Editing a minibinder against a LysM domain/BON superfamily protein

The surface covered by the binder consisted of a helical face, neighbouring strands and a loop, with a mixture of aromatic, aliphatic and charged side chains. It belonged to a LysM domain/BON superfamily protein from Bacteroidota, and the sequence used may represent a single domain.

Target sequence: MSVQNKYADLVAEAHRLEVADLQVREKDNVLYIDGTTKSTSDKDKLWETYSKIDPDFRSADVVLNLAVAEGASTEYTVASGDSLSKIGKAHGVSWQAIYEANKDIIKNPDLIQAGWKLKIPAK

Starting minibinder, 69 residues: SKISLKELEEKVEEILKKQGNKEQEHIFKQLLRMIEKGKVSDIDIVRIQLKKFNFPDEAIKIIIDFLKN

Modelled complex:
Amino acid sequence: MSVQNKYADLVAEAHRLEVADLQVREKDNVLYIDGTTKSTSDKDKLWETYSKIDPDFRSADVVLNLAVAEGASTEYTVASGDSLSKIGKAHGVSWQAIYEANKDIIKNPDLIQAGWKLKIPAK
Amino acid sequence: SKISLKELEEKVEEILKKQGNKEQEHIFKQLLRMIEKGKVSDIDIVRIQLKKFNFPDEAIKIIIDFLKN
């Protein structure tokens, strides 16, 4: 079975998610998938699909080089001692933009907890 | 004695960035995700795959030592 056939469902999902600049190539029985997903969530979906096909790192026959779109939110896990202001400064966005993108999680912008996964909008 | 998954990530990524080989960095991130989900069961297979992608011996040792603990 070729790596193209083995990972047909993964490639189909990349097309369904409308991965930008999607390139699929094979070299030495390793499938290389490059592209830009619309969101971190879409990137995670592609990772999950890969892990179902090669569940134990047994073949390691896919390289996923996936970026997240410049205008899409990225995911940041809050560290101890973080504030929205510090996170915003580090990512080049305002803390208000981060707060607005995460109102489903953040009820008080002065009170964020380590371990929270925040959407960081593009600048 | 046992390092955390985050410490493993930091130590190995530092080594791989010095190599300048983006393929190794991507393969390691794939391995980390599988370790995090408890999907890695055969250390010898991991060693074979890391050698296939030309990981430095130092990085392989750190990864294998982590998996043994």

All structures and effects described here came from computation, and none was measured in the laboratory. Each mutant was made from the best design up to that point, called the working design, and was compared with it.

The first mutant carried K29E, in the binder's second helix, and predicted affinity rose. The starting design had no reliable placement on the target, but the mutant did, with E29 forming a salt bridge to target K43 and resting against target W47. The original lysine had probably been repelled by K43, so reversing the charge would have turned repulsion into attraction. K29E was carried forward.

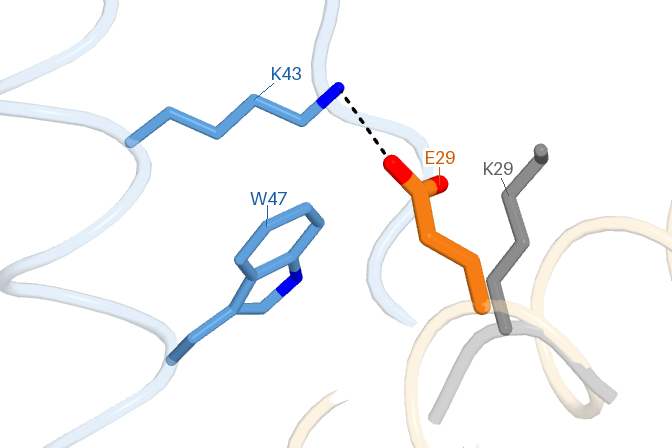
K29E beside target K43 and W47, with the old side chain in gray, the new one in orange and target residues in blue. In every panel, a dashed line is a polar contact in that particular model; a bond that most other predictions lack is treated as absent in the text.

With M34V+Q49Y, predicted affinity fell sharply. Binder M34, in the second helix, had touched target Y50, S51 and F57. Binder Q49, in the third, had lain against target F57, S59 and A60 while hydrogen bonding to the backbone of R58. The mutant could not be placed reliably. Valine may have been too short or tyrosine too bulky, but the pair did not separate these possibilities.

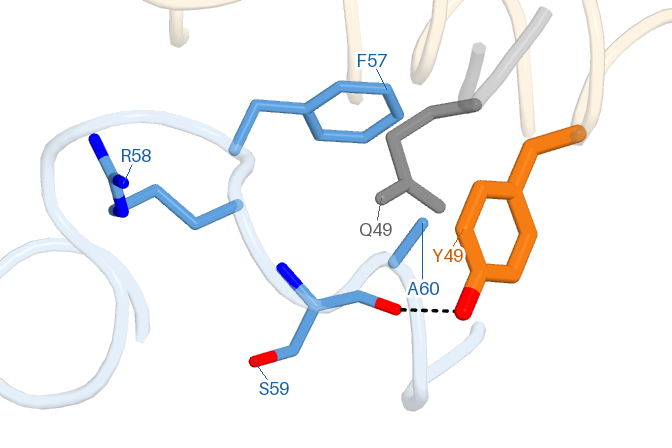
Q49Y with target F57, R58, S59 and A60.

D42H, in a binder loop, lowered predicted affinity. The aspartate had made no consistent contact with the target, yet the mutant lacked a well-defined binding mode. The contacts did not explain this result.

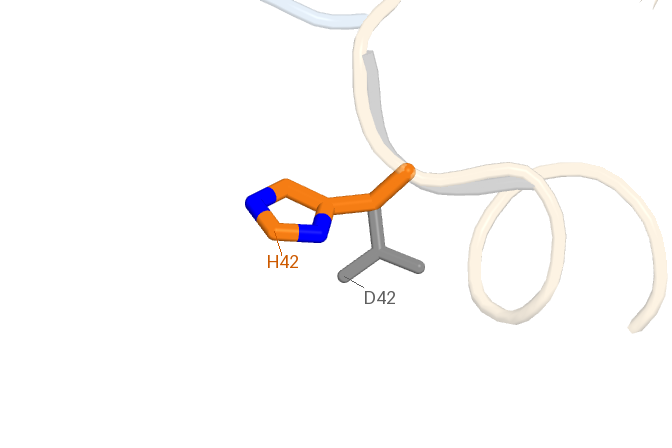
D42H laid onto the earlier design's pose, with no target residue near enough to draw.

Predicted affinity fell for Q30N+K37Q, both in the second helix. Binder Q30 had touched target Y50 and L64 and hydrogen bonded to the backbone of V62 and L64, while binder K37 had formed a salt bridge with target E48. Asparagine has a shorter reach than glutamine, and glutamine lacks lysine's charge, so either edit could have contributed to the mutant's uncertain placement.

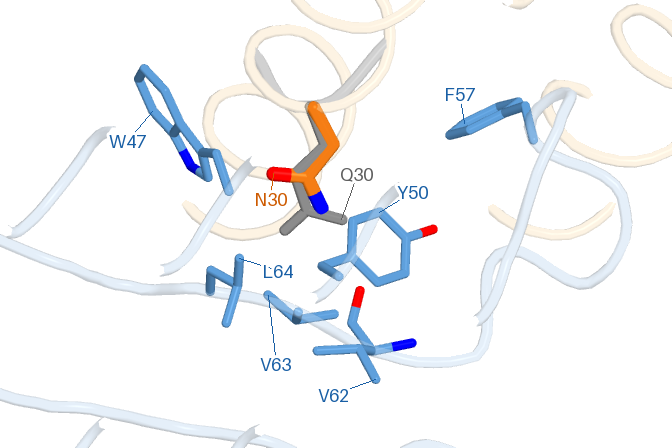
Q30N on the earlier design's pose, among target W47, Y50, F57, V62, V63 and L64.

K6E, in the first helix, left predicted affinity essentially unchanged. Neither side chain made a lasting contact with the target, which probably explained why this charge reversal mattered so little. The working design kept K6.

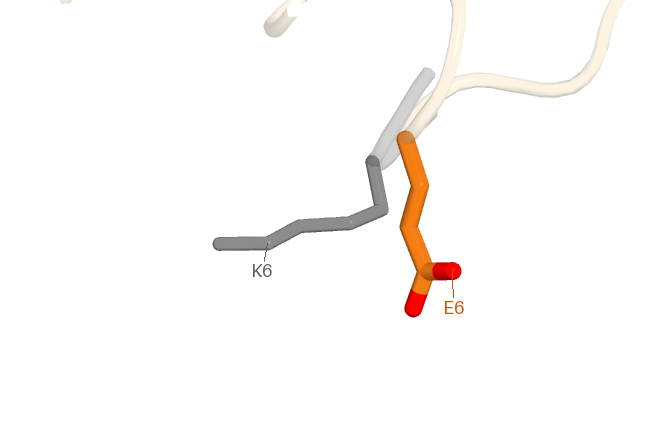
K6E, with no target residue close enough to show.

The next mutant, K52I in the third helix, brought a large fall in predicted affinity. Binder K52 had hydrogen bonded to the backbone of target S59 and A60. An isoleucine side chain cannot donate such bonds, and the mutant had no dependable pose, suggesting that the lysine helped tether the binder to the target loop.

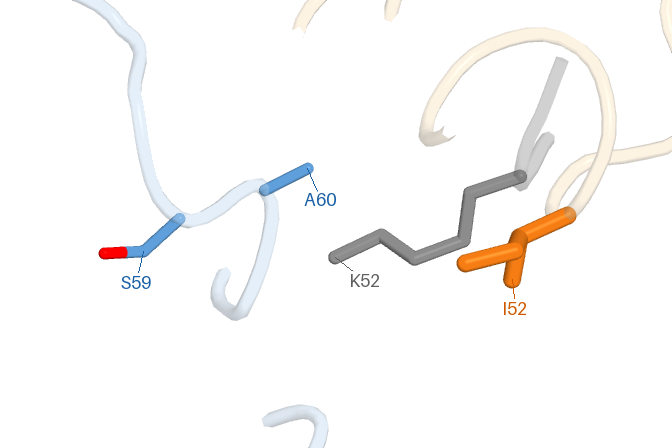
K52I next to target S59 and A60.

For Q30R+Q49K, predicted affinity dropped steeply. Both binder glutamines had hydrogen bonded to target backbone, Q30 at V62 and L64 and Q49 at R58, and no convincing complex emerged once they were replaced. Longer, positively charged side chains may have fitted poorly where neutral amides had sat, although the share of each edit was unknown.

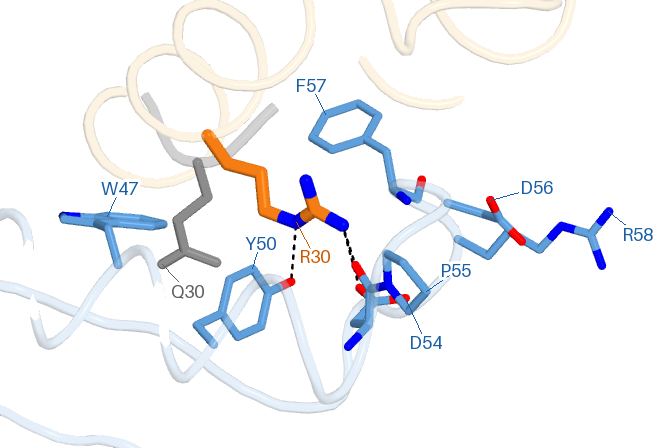
Q30R with target W47, Y50 and D54 through R58.

Q49W on its own made predicted affinity fall a long way. The glutamine had fitted against target F57, S59 and A60 and bonded to the R58 backbone, whereas the tryptophan mutant had no settled position. This single edit suggested that the target loop suited a slim, polar side chain better than a large, rigid ring.

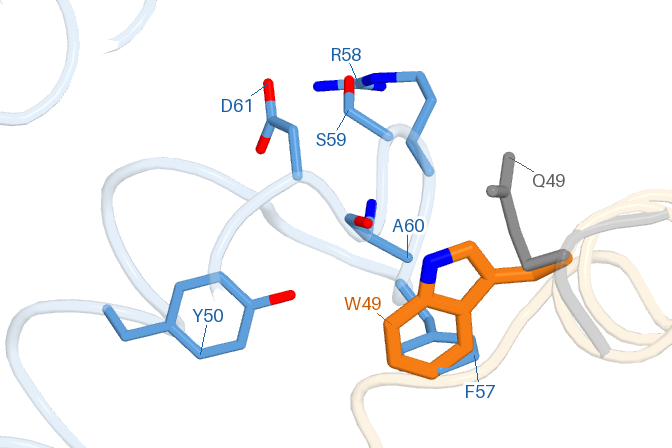
Q49W laid onto the earlier design's pose, near target Y50 and F57 through D61.

E23A+Q30F reduced predicted affinity. Binder E23, in the second helix, had leaned on target Y32 and hydrogen bonded to it, a bond that alanine's side chain cannot make. Phenylalanine likewise could not reproduce the backbone bonds of binder Q30 and may have crowded the site. With the mutant's placement uncertain, neither edit could be singled out.

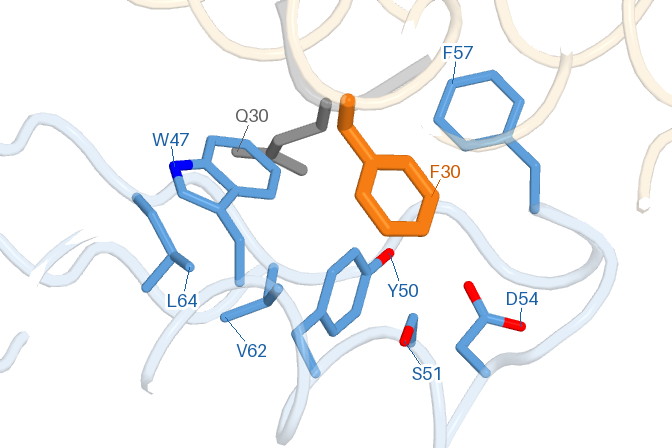
Q30F among target W47, Y50, S51, D54, F57, V62 and L64.

When I27M+Q30E was tried, predicted affinity fell greatly. Binder I27, in the second helix, had made hydrophobic contact with target F57 and V63, and the mutant gave no trustworthy pose. Methionine might have fitted less snugly. Alternatively, glutamate at binder position 30 might have been costly because it put a charge beside the backbone of target V62 and L64.

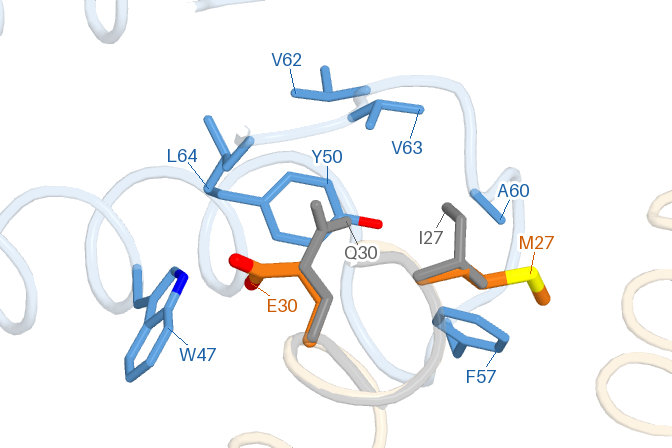
I27M+Q30E on the earlier design's pose, with target W47, Y50, F57, A60, V62, V63 and L64.

Predicted affinity held about level with H26Y, in the second helix. Like the histidine, the tyrosine lay against target V63 and N65 and hydrogen bonded to N65. The larger ring found no new partner, and the edit was not kept.

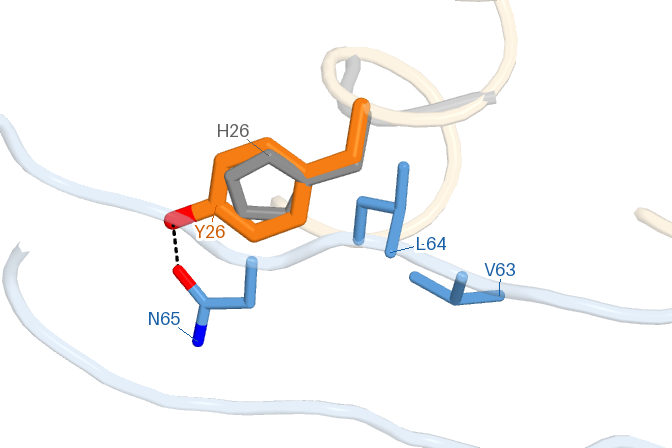
H26Y beside target V63, L64 and N65.

With M34F, predicted affinity rose sharply. Phenylalanine retained the methionine's contacts with target Y50, S51 and F57 and also reached W47, P55 and D56. Binder K37 gained a contact with target W47 as well. A broad, flat ring probably filled this aromatic patch between the target's helix and loop better than a narrow, flexible chain. M34F joined K29E in the working design.

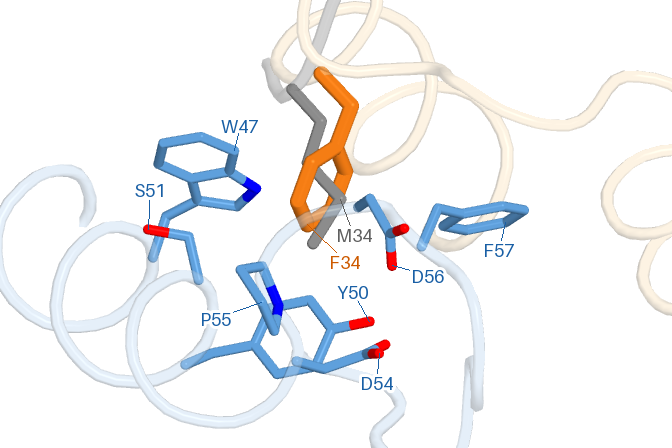
M34F with target W47, Y50, S51 and D54 through F57.

H26L raised predicted affinity. In the current working design the histidine had touched only target N65, whereas leucine touched both V63 and N65. Its aliphatic side chain plausibly suited the valine on the target strand, though contact alone was not the whole explanation, since tyrosine had also touched both residues. H26L was carried forward.

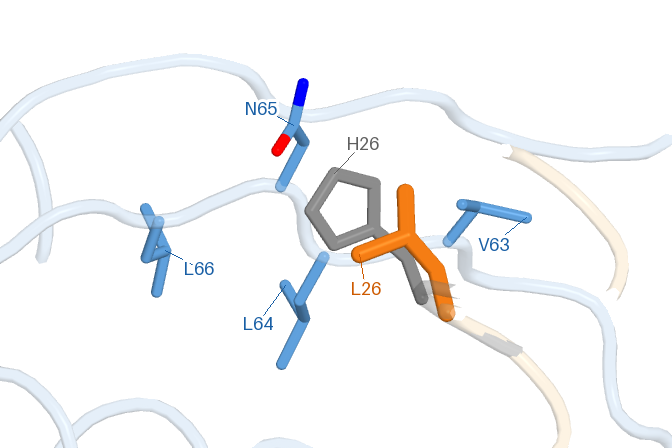
H26L alongside target V63, L64, N65 and L66.

D42H was then tried in the updated working design, and predicted affinity hardly moved. The aspartate only grazed target R58, and the histidine lightly brushed D56 and R58. The same edit had been unfavorable earlier, so its effect appeared to depend on the rest of the binder. D42 stayed.

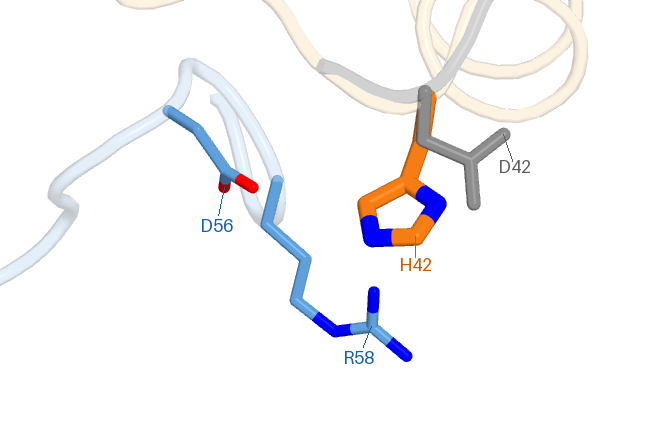
D42H near target D56 and R58.

L31I+Q49Y caused a steep fall in predicted affinity. Binder L31, in the second helix, had rested on target F57, which binder Q49 also touched while bonding to the R58 backbone. The mutant had no clear binding mode. Tyrosine was a reasonable suspect given the result for Q49W, but isoleucine's different branching could also have disturbed the fit around F57.

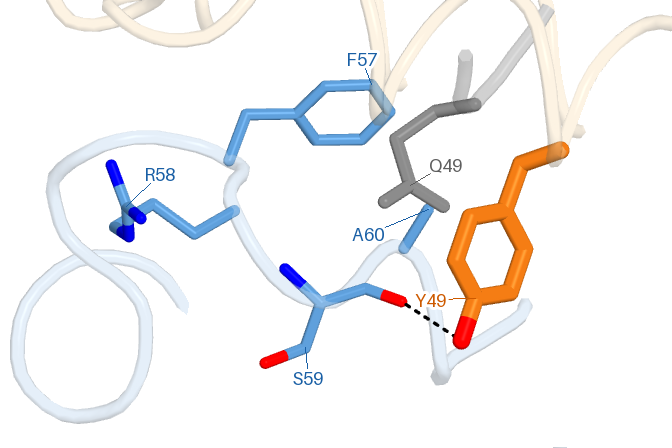
Q49Y beside target F57, R58, S59 and A60.

The reversion F34M lowered predicted affinity. Methionine still reached target Y50, S51, D56 and F57 but lost W47 and P55. This supported the inference that a ring covered the patch better, and the working design retained F34.

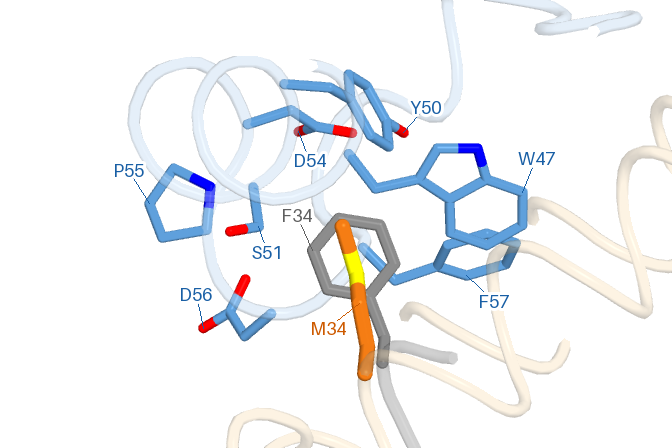
F34M with target W47, Y50, S51 and D54 through F57.

After Q30I, predicted affinity was much the same. Isoleucine gave up the hydrogen bonds to the backbone of target V62 and L64, kept contact with L64 and added Y50 and F57. Hydrophobic contact apparently offset the lost bonds. Those bonds were therefore dispensable in this design, a reason for caution in blaming the earlier paired edits on their loss. Binder Q30 was retained.

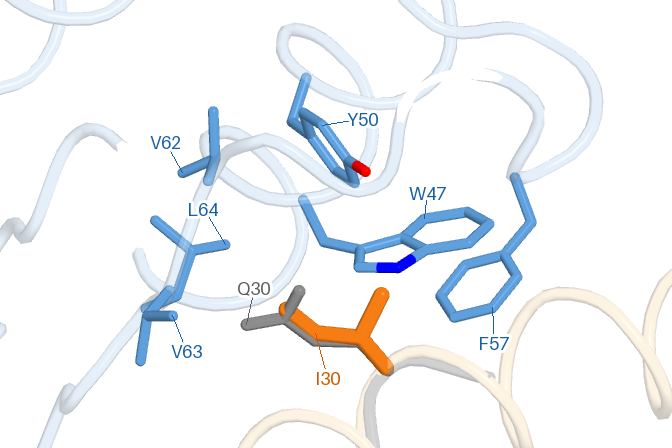
Q30I among target W47, Y50, F57, V62, V63 and L64.

Predicted affinity rose for F34Y+F53Y. Binder Y34 kept the ring's contacts except target P55, and added hydrogen bonds to Y50 and the backbone of D54. In the third helix, binder Y53 stayed against target V63, lost V30 and gained a hydrogen bond to the A60 backbone. Each new hydroxyl seemed to find a polar partner while the ring remained in place, although neither edit was tested alone. Both entered the working design.

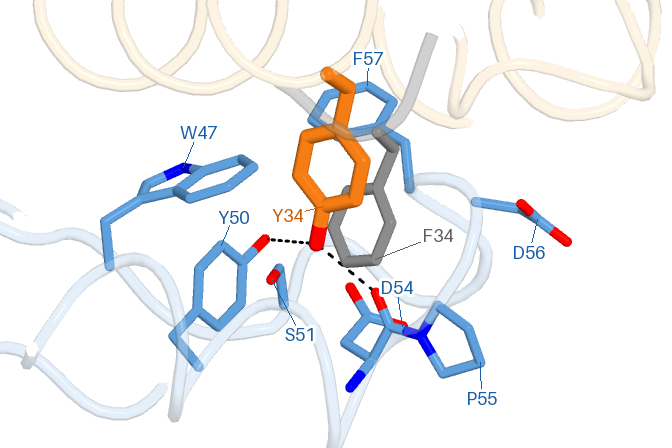
F34Y with target W47, Y50, S51 and D54 through F57.

L26A+Y34R sent predicted affinity down sharply. Binder L26 had sat against target V63, L64 and N65, whereas alanine only skimmed W47, V63 and L64. Arginine kept the backbone bond to target D54 and added a salt bridge with it, but lost W47, S51 and the hydrogen bond to Y50. Elsewhere, binder Q30 traded its close fit against target L64 for contact with W47 and a bond to Y50, binder K37 left target W47, and binder Q49 left target S59. The new salt bridge apparently could not compensate for the combined loss of fit.

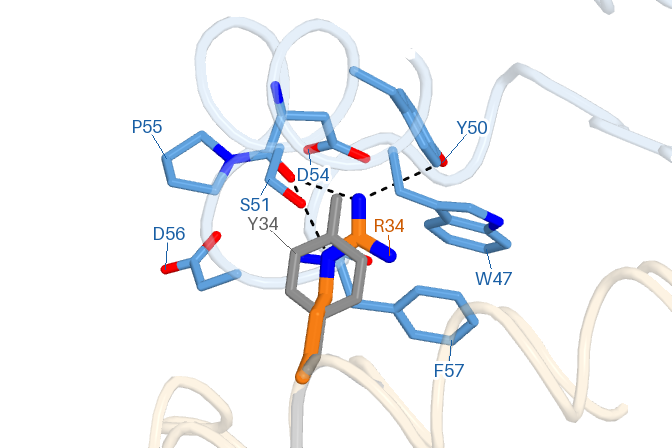
Y34R with target W47, Y50, S51 and D54 through F57.

The best design overall was the one produced by F34Y+F53Y, which differed from the start by H26L+K29E+M34Y+F53Y. Its predicted affinity was far higher than that of the starting design, and its interface was modelled with confidence.

Final sequence: SKISLKELEEKVEEILKKQGNKEQELIFEQLLRYIEKGKVSDIDIVRIQLKKYNFPDEAIKIIIDFLKN

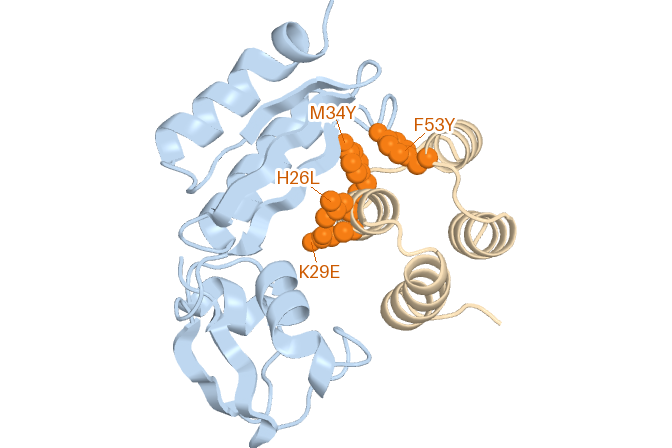
The whole final complex, with the target in pale blue, the binder in pale orange and side chains that differ from the start as orange spheres.

The predictions favored a binder that engaged this target through its second and third helices. Binder position 34 did best with an aromatic ring against target W47, Y50 and F57, and tyrosines at 34 and 53 together added bonds to the target's loop backbone. Leucine was favored at 26, against target V63 and N65, and glutamate at 29, opposite target K43. Unchanged binder residues completed the modelled interface: R33 and K37 paired with target D44 and E48, I27 and L31 met target V63 and F57, E23 and S41 bonded to target Y32 and D56, and I45 touched target R58.

The predictions also favored keeping binder Q49 and K52, whose side chains hydrogen bonded to the backbone of the target loop, while position 30 accepted either glutamine or isoleucine. They argued against a bulky ring at 49, isoleucine at 52 and lysine at 29. On the weaker evidence of paired edits, they also discouraged a charge at 30, alanine at 26, and valine or arginine at 34.